# Nanobody variants against a DUF4326 protein

The target is a DUF4326 domain-containing protein from a Burkholderiaceae bacterium. Its site is a largely helical surface that mixes hydrophobic and charged side chains.

Target sequence: MVMPKVLNKRTDTIPAGAVYVGRPSKWGNPITIRELKVLFPNDTPLELQEKAVGWYKEYLVEDTRMHDTSLTKQAQEELKGKDLVCWCSPLPCHADVLLELANKEE

Starting nanobody: EVQLVESGGGLVQPGRSLTLSCAASGFTGPVFFTGWYRQAPGKQRELVAAIINGIWMYADSVKGRFTISRDNAKNSIYLQMNSLRPEDTALYYCAAMEEIRGEDYLYWGQGTQVTVSS

The predicted pose of the binder on its target:
Amino acid sequence: MVMPKVLNKRTDTIPAGAVYVGRPSKWGNPITIRELKVLFPNDTPLELQEKAVGWYKEYLVEDTRMHDTSLTKQAQEELKGKDLVCWCSPLPCHADVLLELANKEE
Amino acid sequence: EVQLVESGGGLVQPGRSLTLSCAASGFTGPVFFTGWYRQAPGKQRELVAAIINGIWMYADSVKGRFTISRDNAKNSIYLQMNSLRPEDTALYYCAAMEEIRGEDYLYWGQGTQVTVSS
Repeated sequence: MVMPKVLNKRTDTIPAGAVYVGRPSKWGNPITIRELKVLFPNDTPLELQEKAVGWYKEYLVEDTRMHDTSLTKQAQEELKGKDLVCWCSPLPCHADVLLELANKEE
Repeated sequence: EVQLVESGGGLVQPGRSLTLSCAASGFTGPVFFTGWYRQAPGKQRELVAAIINGIWMYADSVKGRFTISRDNAKNSIYLQMNSLRPEDTALYYCAAMEEIRGEDYLYWGQGTQVTVSS
């Protein structure tokens, strides 16, 4: 059984059916690394990516509170079983959050 | 010249509330970032709360207790601090960034002291 994974658009071969989840798609993280560097000017690239991921999780929780059809629900409907494409792998990124949510059994 | 002036600090008992204010003046361009930072003795300055390009962000340690707000008419930024703990003791700084002709300029206030003690 081949598990879906996060791919880097710059460095990986992108199979048919993979879904791009970076900006400007609806899946993109609204907060940027540039904005996080303004907030946290002394962070390493890894620390900035970890903060971006943490913020994205909170953003999805708020999105679920505010909308009848949440991004979390859409991810489970549209992204299940699909490889996800971003720019940040192997660093942590919001695509890791989406992958987990989309393939969650519950 | 751009000035940020904090006020509202003081000595309070644990569990009480304070509101910090930051009066801003002298900006000529759009202000896309405003925030509150704090620094306790012997520690690094840390973000407490910010508004950047319409996105609100809070430090984990203050979520649910602190609220940042902005009054554009008064050019003021506020930090409502509820359920204060001794760990919130620090010098609190207002920060803002304006964009002028594609260049970003960062400004800091001088700080206001918050002390939470019995």

Residues are numbered sequentially along each chain, not by an antibody scheme. All structures and effects on binding here are computed predictions, not laboratory measurements. Each round alters the incumbent, the best design so far, and changes carry forward only when the variant replaces it.

## Round 1: I52L

Binder Ile52, in CDR2, rests against target Glu35, Val38 and Leu39. What happens with its isomer, leucine?

Result: By the model, binding is about as likely as before, and the incumbent stays. Leu52 meets target Ile31 and Trp55 instead, apparently an even trade in packing.

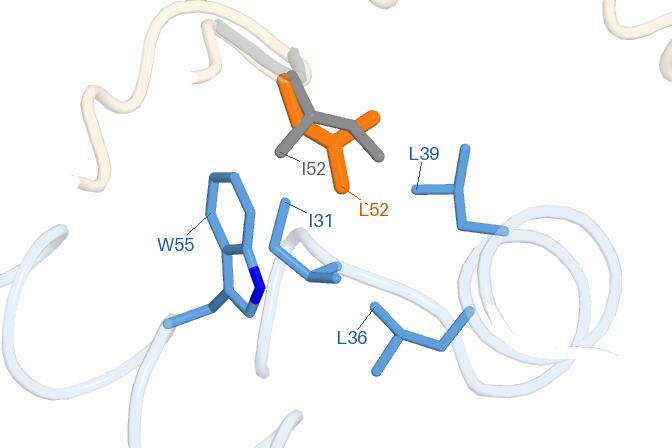
I52L near target Ile31, Leu39 and Trp55 (blue), with the old side chain gray, the new one orange and the old binder overlaid on the new pose. These views use one predicted model apiece and draw its polar contacts as dashes; the discussion ignores those that don't recur across predictions.

## Round 2: A50L and M57Y

In CDR2, Ala50 grazes target Leu39, while Met57 lies against target Leu36, Phe40 and Trp55. What does enlarging both do?

Result: The model makes binding far less likely and cannot place the nanobody reliably. Crowding is plausible, but either change could be responsible.

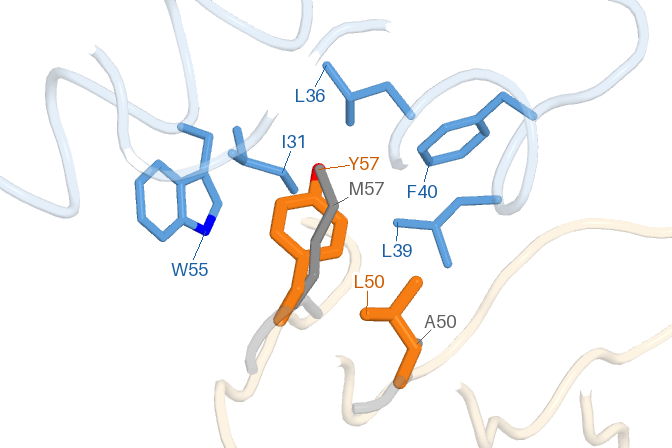
A50L and M57Y overlaid on the earlier pose, near target Leu39, Phe40 and Trp55.

## Round 3: I52L and I55H

Binder Ile52 touches target Glu35, Val38 and Leu39, and its CDR2 neighbor Ile55 touches target Pro30, Ile31 and Trp55. How do leucine and histidine fare?

Result: This variant is less likely to bind, by the model, and its pose is uncertain. Since I52L alone is neutral, polar histidine probably suits this hydrophobic patch poorly.

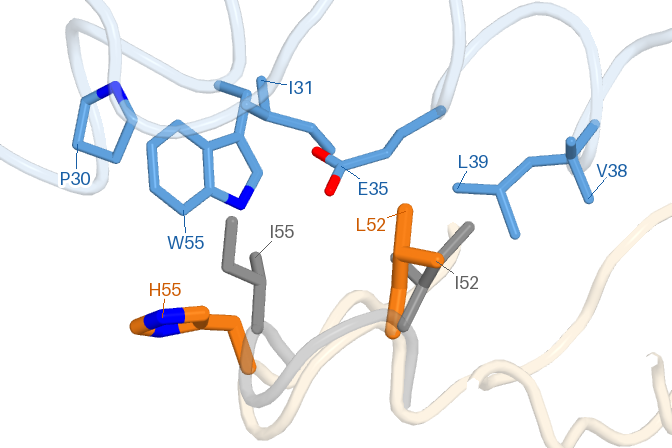
I52L and I55H overlaid on the earlier pose, near target Pro30, Ile31 and Trp55.

## Round 4: I52L and D104Y

Asp104, in CDR3, forms a salt bridge with target Arg34. What if it becomes tyrosine while binder Ile52, against target Glu35, Val38 and Leu39, becomes leucine?

Result: The model rates the pair more likely to bind, making a new incumbent. The pose shifts, with Tyr104 against target Arg34, Glu35 and Val38, and Leu52 against target Ile31 and Trp55. Given round 1, the broad tyrosine ring probably supplies the gain, at least alongside Leu52.

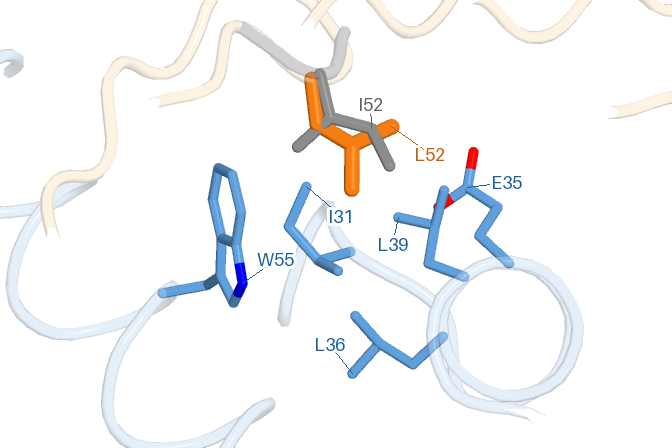
I52L near target Ile31 and Trp55, with the old binder overlaid on the new pose.

## Round 5: M57N

Binder Met57 now contacts target Gly54, Trp55 and Glu58. How does a shorter, polar side chain compare?

Result: Binding is more likely, by the model, so M57N joins the incumbent. Asn57 retains target Trp55 and Glu58, and a compact amide may suit this partly charged surface better.

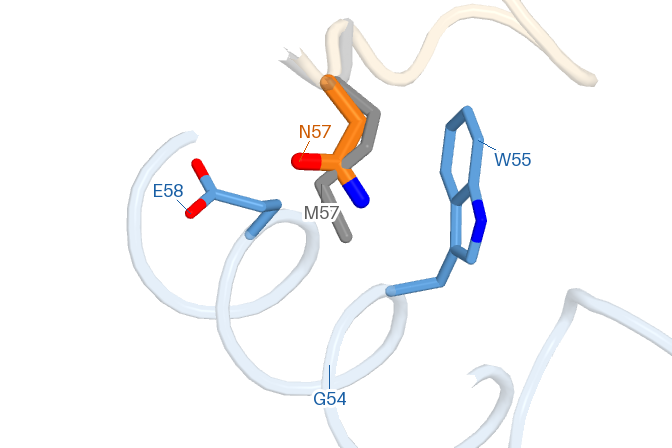
M57N beside target Gly54, Trp55 and Glu58.

## Round 6: F32H and N57V

Phe32, in CDR1, leans on target Glu35, and binder Asn57 on target Trp55 and Glu58. What follows from histidine and valine?

Result: Together they make binding less likely, by the model. His32 hardly reaches Glu35, and Val57 keeps only Trp55. Either loss could matter.

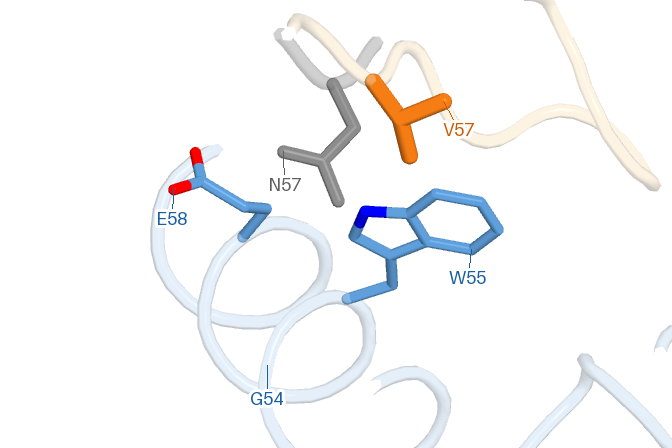
N57V beside target Gly54, Trp55 and Glu58.

## Round 7: M97I

Met97, in CDR3, covers target Val38 and Leu39. What does isoleucine do here?

Result: The variant is far less likely to bind, by the model. Ile97 touches the same residues, though binder Asn53 loses target Ile31. The contacts do not readily explain so large a drop.

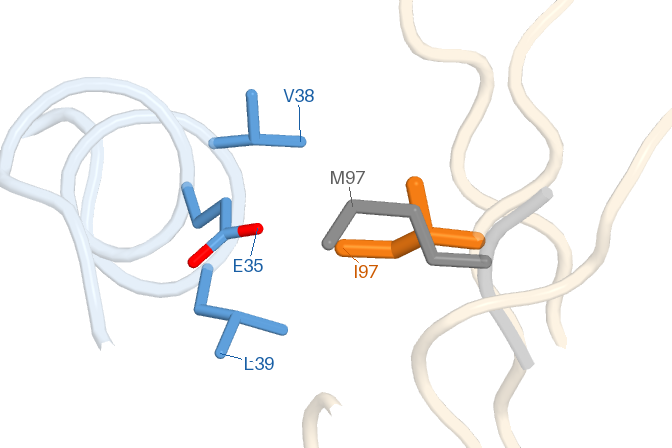
M97I beside target Glu35, Val38 and Leu39.

## Round 8: N53Y

Asn53, in CDR2, touches target Ile31 and hydrogen-bonds to target Glu35. How does tyrosine compare?

Result: The model judges binding less likely. Tyr53 preserves both interactions and adds packing against Glu35, so the contacts leave the decline unexplained.

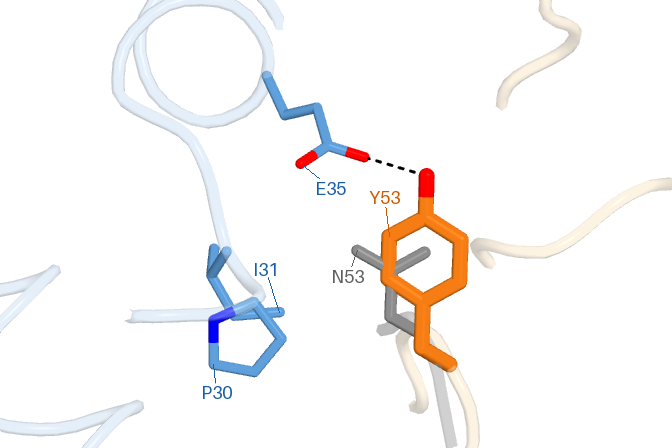
N53Y beside target Pro30, Ile31 and Glu35.

## Round 9: N57Q and Y104P

Binder Asn57 meets target Trp55 and Glu58, while binder Tyr104 spans target Arg34, Glu35 and Val38. What about glutamine and proline?

Result: Binding becomes far less likely, by the model. Gln57 hydrogen-bonds to the backbone of target Gly54 but loses Glu58. Pro104 retains only Val38, and target Arg34 exchanges a backbone hydrogen bond with binder Gly102 for a salt bridge with binder Glu103. Losing the ring may hurt, but neither change is isolated.

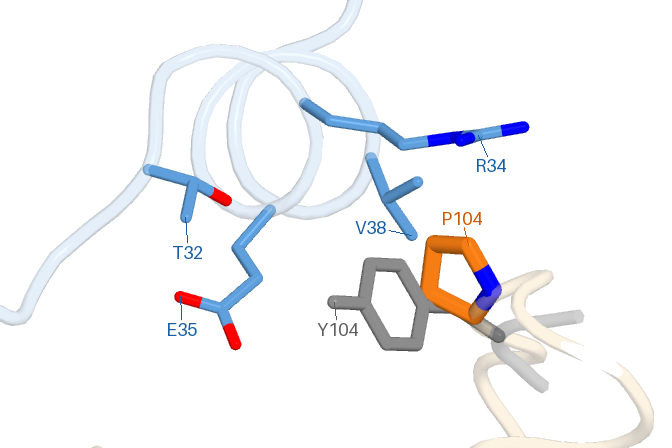
Y104P beside target Arg34, Glu35 and Val38.

## Round 10: G102D

Gly102, in CDR3, hydrogen-bonds through its backbone to target Arg34. What does adding a negative charge do?

Result: The modelled likelihood of binding is about the same, and the incumbent stands. Asp102 keeps the bond without adding a salt bridge, suggesting that the main chain does the work.

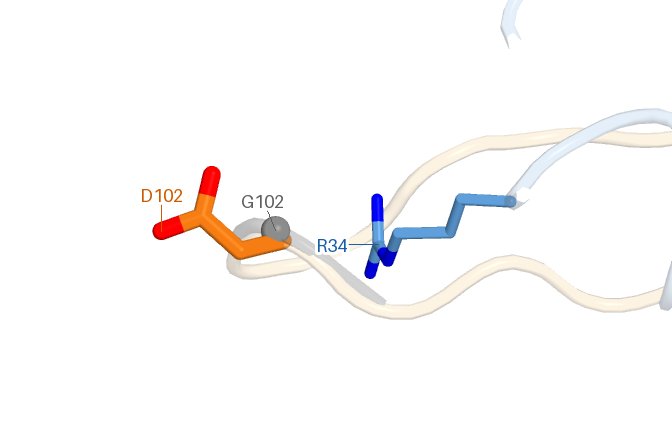
G102D beside target Arg34.

## Round 11: L106Y

Leu106, in CDR3, sits against target Val38. How does an aromatic ring fare?

Result: By the model, this nanobody is far less likely to bind. No dependable pose emerges, perhaps because tyrosine needs more room than is available.

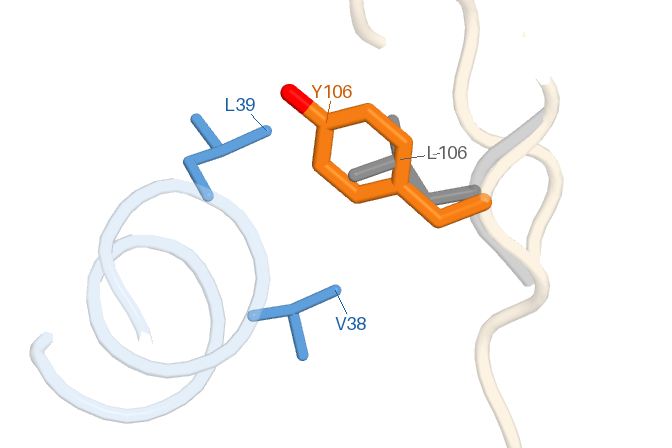
L106Y overlaid on the earlier pose, near target Val38 and Leu39.

## Round 12: A50V

Binder Ala50 now touches target Trp55. What comes of valine's extra methyl groups?

Result: The model finds binding far less likely and gives no trustworthy placement. Space here seems tight, which would also fit the leucine in round 2.

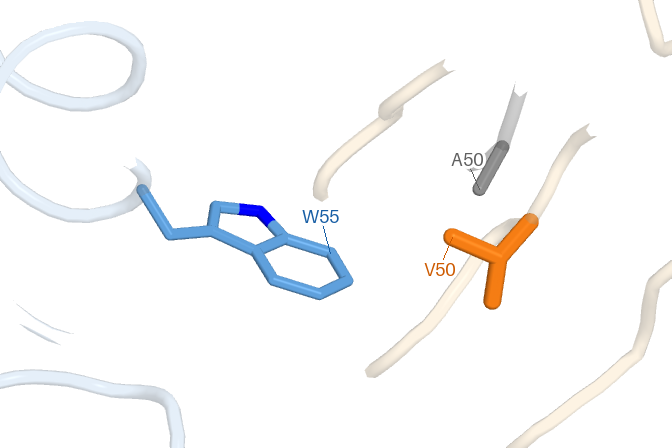
A50V beside target Trp55.

## Round 13: N57Y

Binder Asn57 lies against target Trp55 and Glu58. What happens with tyrosine as the only change?

Result: Binding is far less likely, by the model. Tyr57 keeps Trp55 but loses Glu58, while binder Ala50 and Asn53 lose target Trp55 and Ile31, respectively. The ring may push CDR2 out of position.

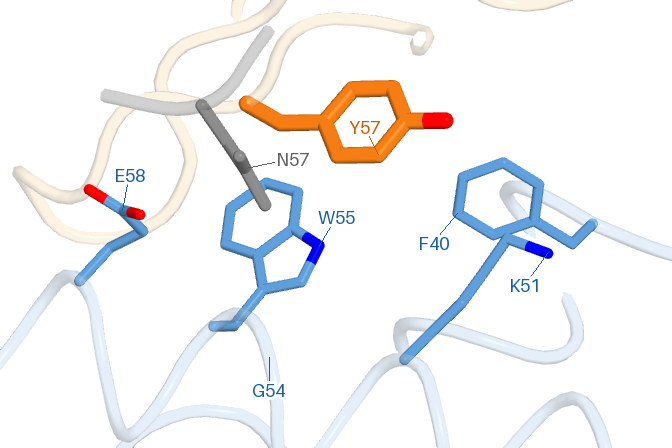
N57Y beside target Phe40, Trp55 and Glu58.

## Round 14: Y104A and L106I

Binder Tyr104 covers target Arg34, Glu35 and Val38, and binder Leu106 also meets Val38. How do alanine and isoleucine compare?

Result: The pair leaves the design far less likely to bind, by the model, with no reliable pose. Removing the ring is a plausible cause, though isoleucine's branching may contribute.

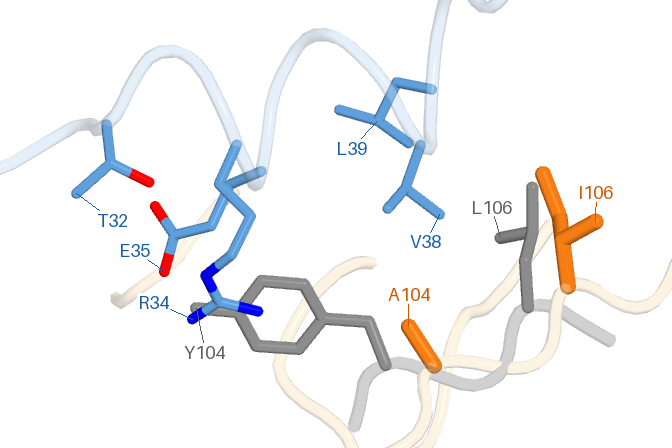
Y104A and L106I near target Arg34, Glu35, Val38 and Leu39.

## Round 15: F33V and L52M

Phe33, in CDR1, contacts target Leu39, and binder Leu52 contacts target Ile31 and Trp55. What do valine and methionine bring?

Result: The model considers this variant less likely to bind. Met52 adds target Glu35 and Leu39, but Val33 makes no lasting contact. Valine may be too short, although the two effects cannot be separated.

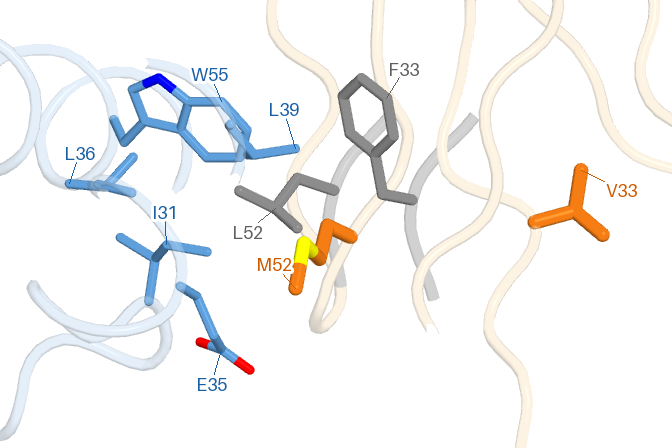
F33V and L52M near target Ile31, Glu35, Leu39 and Trp55.

## Round 16: F32N

Binder Phe32 rests on target Glu35. What if an amide replaces the ring?

Result: The design is more likely to bind, by the model, and becomes the incumbent. Asn32 hydrogen-bonds to Glu35, probably a better match for a carboxylate than nonpolar packing.

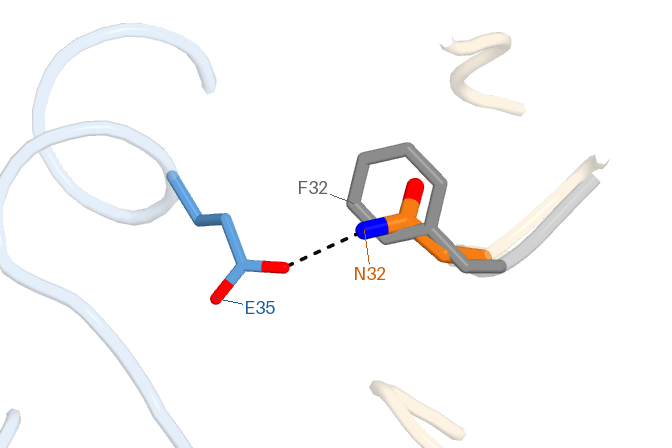
F32N beside target Glu35.

## Round 17: M97V

Binder Met97 now reaches target Glu35, Val38 and Leu39. How does valine fare?

Result: By the model, binding is far less likely. Val97 only brushes Val38 and Leu39. Target Leu39 also loses its backbone hydrogen bond with framework Tyr37 and its contact with binder Leu106. With round 7, this suggests a need for methionine's long, unbranched chain.

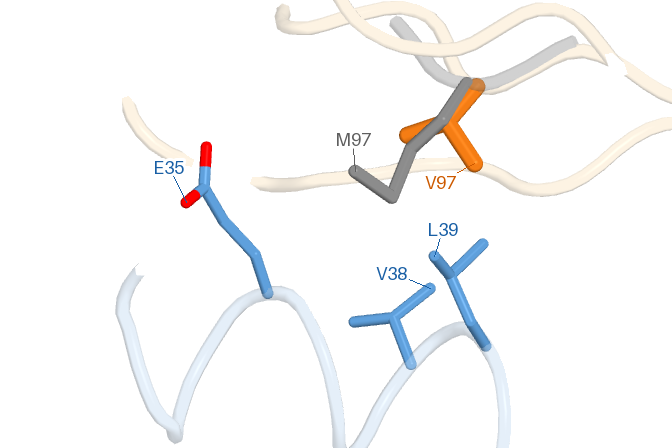
M97V beside target Glu35, Val38 and Leu39.

## Round 18: G54P and Y104F

The binder's Gly54, in CDR2, has no consistent target contact, while its Tyr104 meets target Arg34, Glu35 and Val38. What follows from proline and phenylalanine?

Result: The model rates the combination far less likely to bind. Phe104 keeps the ring's contacts and Pro54 reaches target Pro30 and Tyr59, but binder Asn53 loses target Ile31 and Glu35, and binder Asn57 loses target Glu58. Proline may distort CDR2, though the missing hydroxyl could also matter.

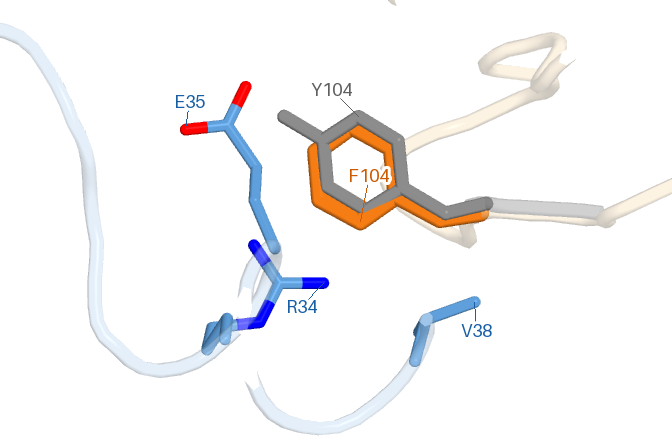
Y104F beside target Arg34, Glu35 and Val38.

## Round 19: L106A

Binder Leu106 now lies against target Val38 and Leu39. What does trimming it to alanine do?

Result: The variant is about equally likely to bind, by the model, so the incumbent remains. Ala106 only skims both residues, implying that leucine's packing adds little.

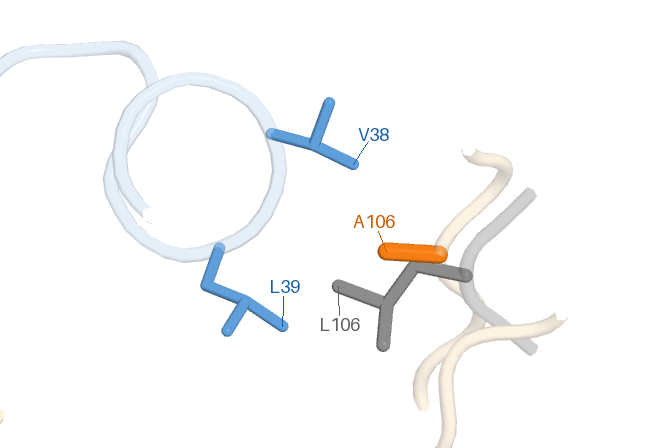
L106A beside target Val38 and Leu39.

## The design with F32N, I52L, M57N and D104Y

The best design overall: EVQLVESGGGLVQPGRSLTLSCAASGFTGPVNFTGWYRQAPGKQRELVAAILNGIWNYADSVKGRFTISRDNAKNSIYLQMNSLRPEDTALYYCAAMEEIRGEYYLYWGQGTQVTVSS

By the model, it is far more likely to bind than the start, and its interface is predicted with moderate confidence.

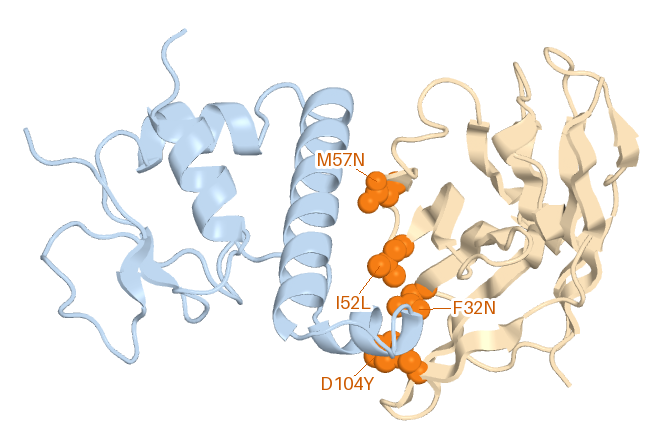
The final complex, with the target pale blue, the binder pale orange and side chains that differ from the start as orange spheres.

## What this target wants

The predictions favor hydrophobic packing bordered by compact polar groups. Target Val38 and Leu39 take the binder's flexible Met97, with binder Phe33 and Tyr37 also engaging Leu39 and framework Leu47 covering target Phe40. Around target Ile31 and Trp55, the binder offers aliphatic Leu52 and Ile55 and a small Ala50.

Near the charged residues, the favored binder has Asn32 and Asn53 hydrogen-bonding to target Glu35, and Asn57 and a salt-bridging Lys63 at target Glu58. Its Tyr104 lies across target Arg34, Glu35 and Val38, preferred over an aspartate that pairs with Arg34.

In the binder, the predictions argue against enlarging Ala50, putting isoleucine or valine at 97, or placing tyrosine at 53, 57 or 106. Proline at 54 and proline or alanine at 104 look unfavorable too, though each is seen only in a paired change. Aspartate at 102 and alanine at 106 are tolerated without predicted gain.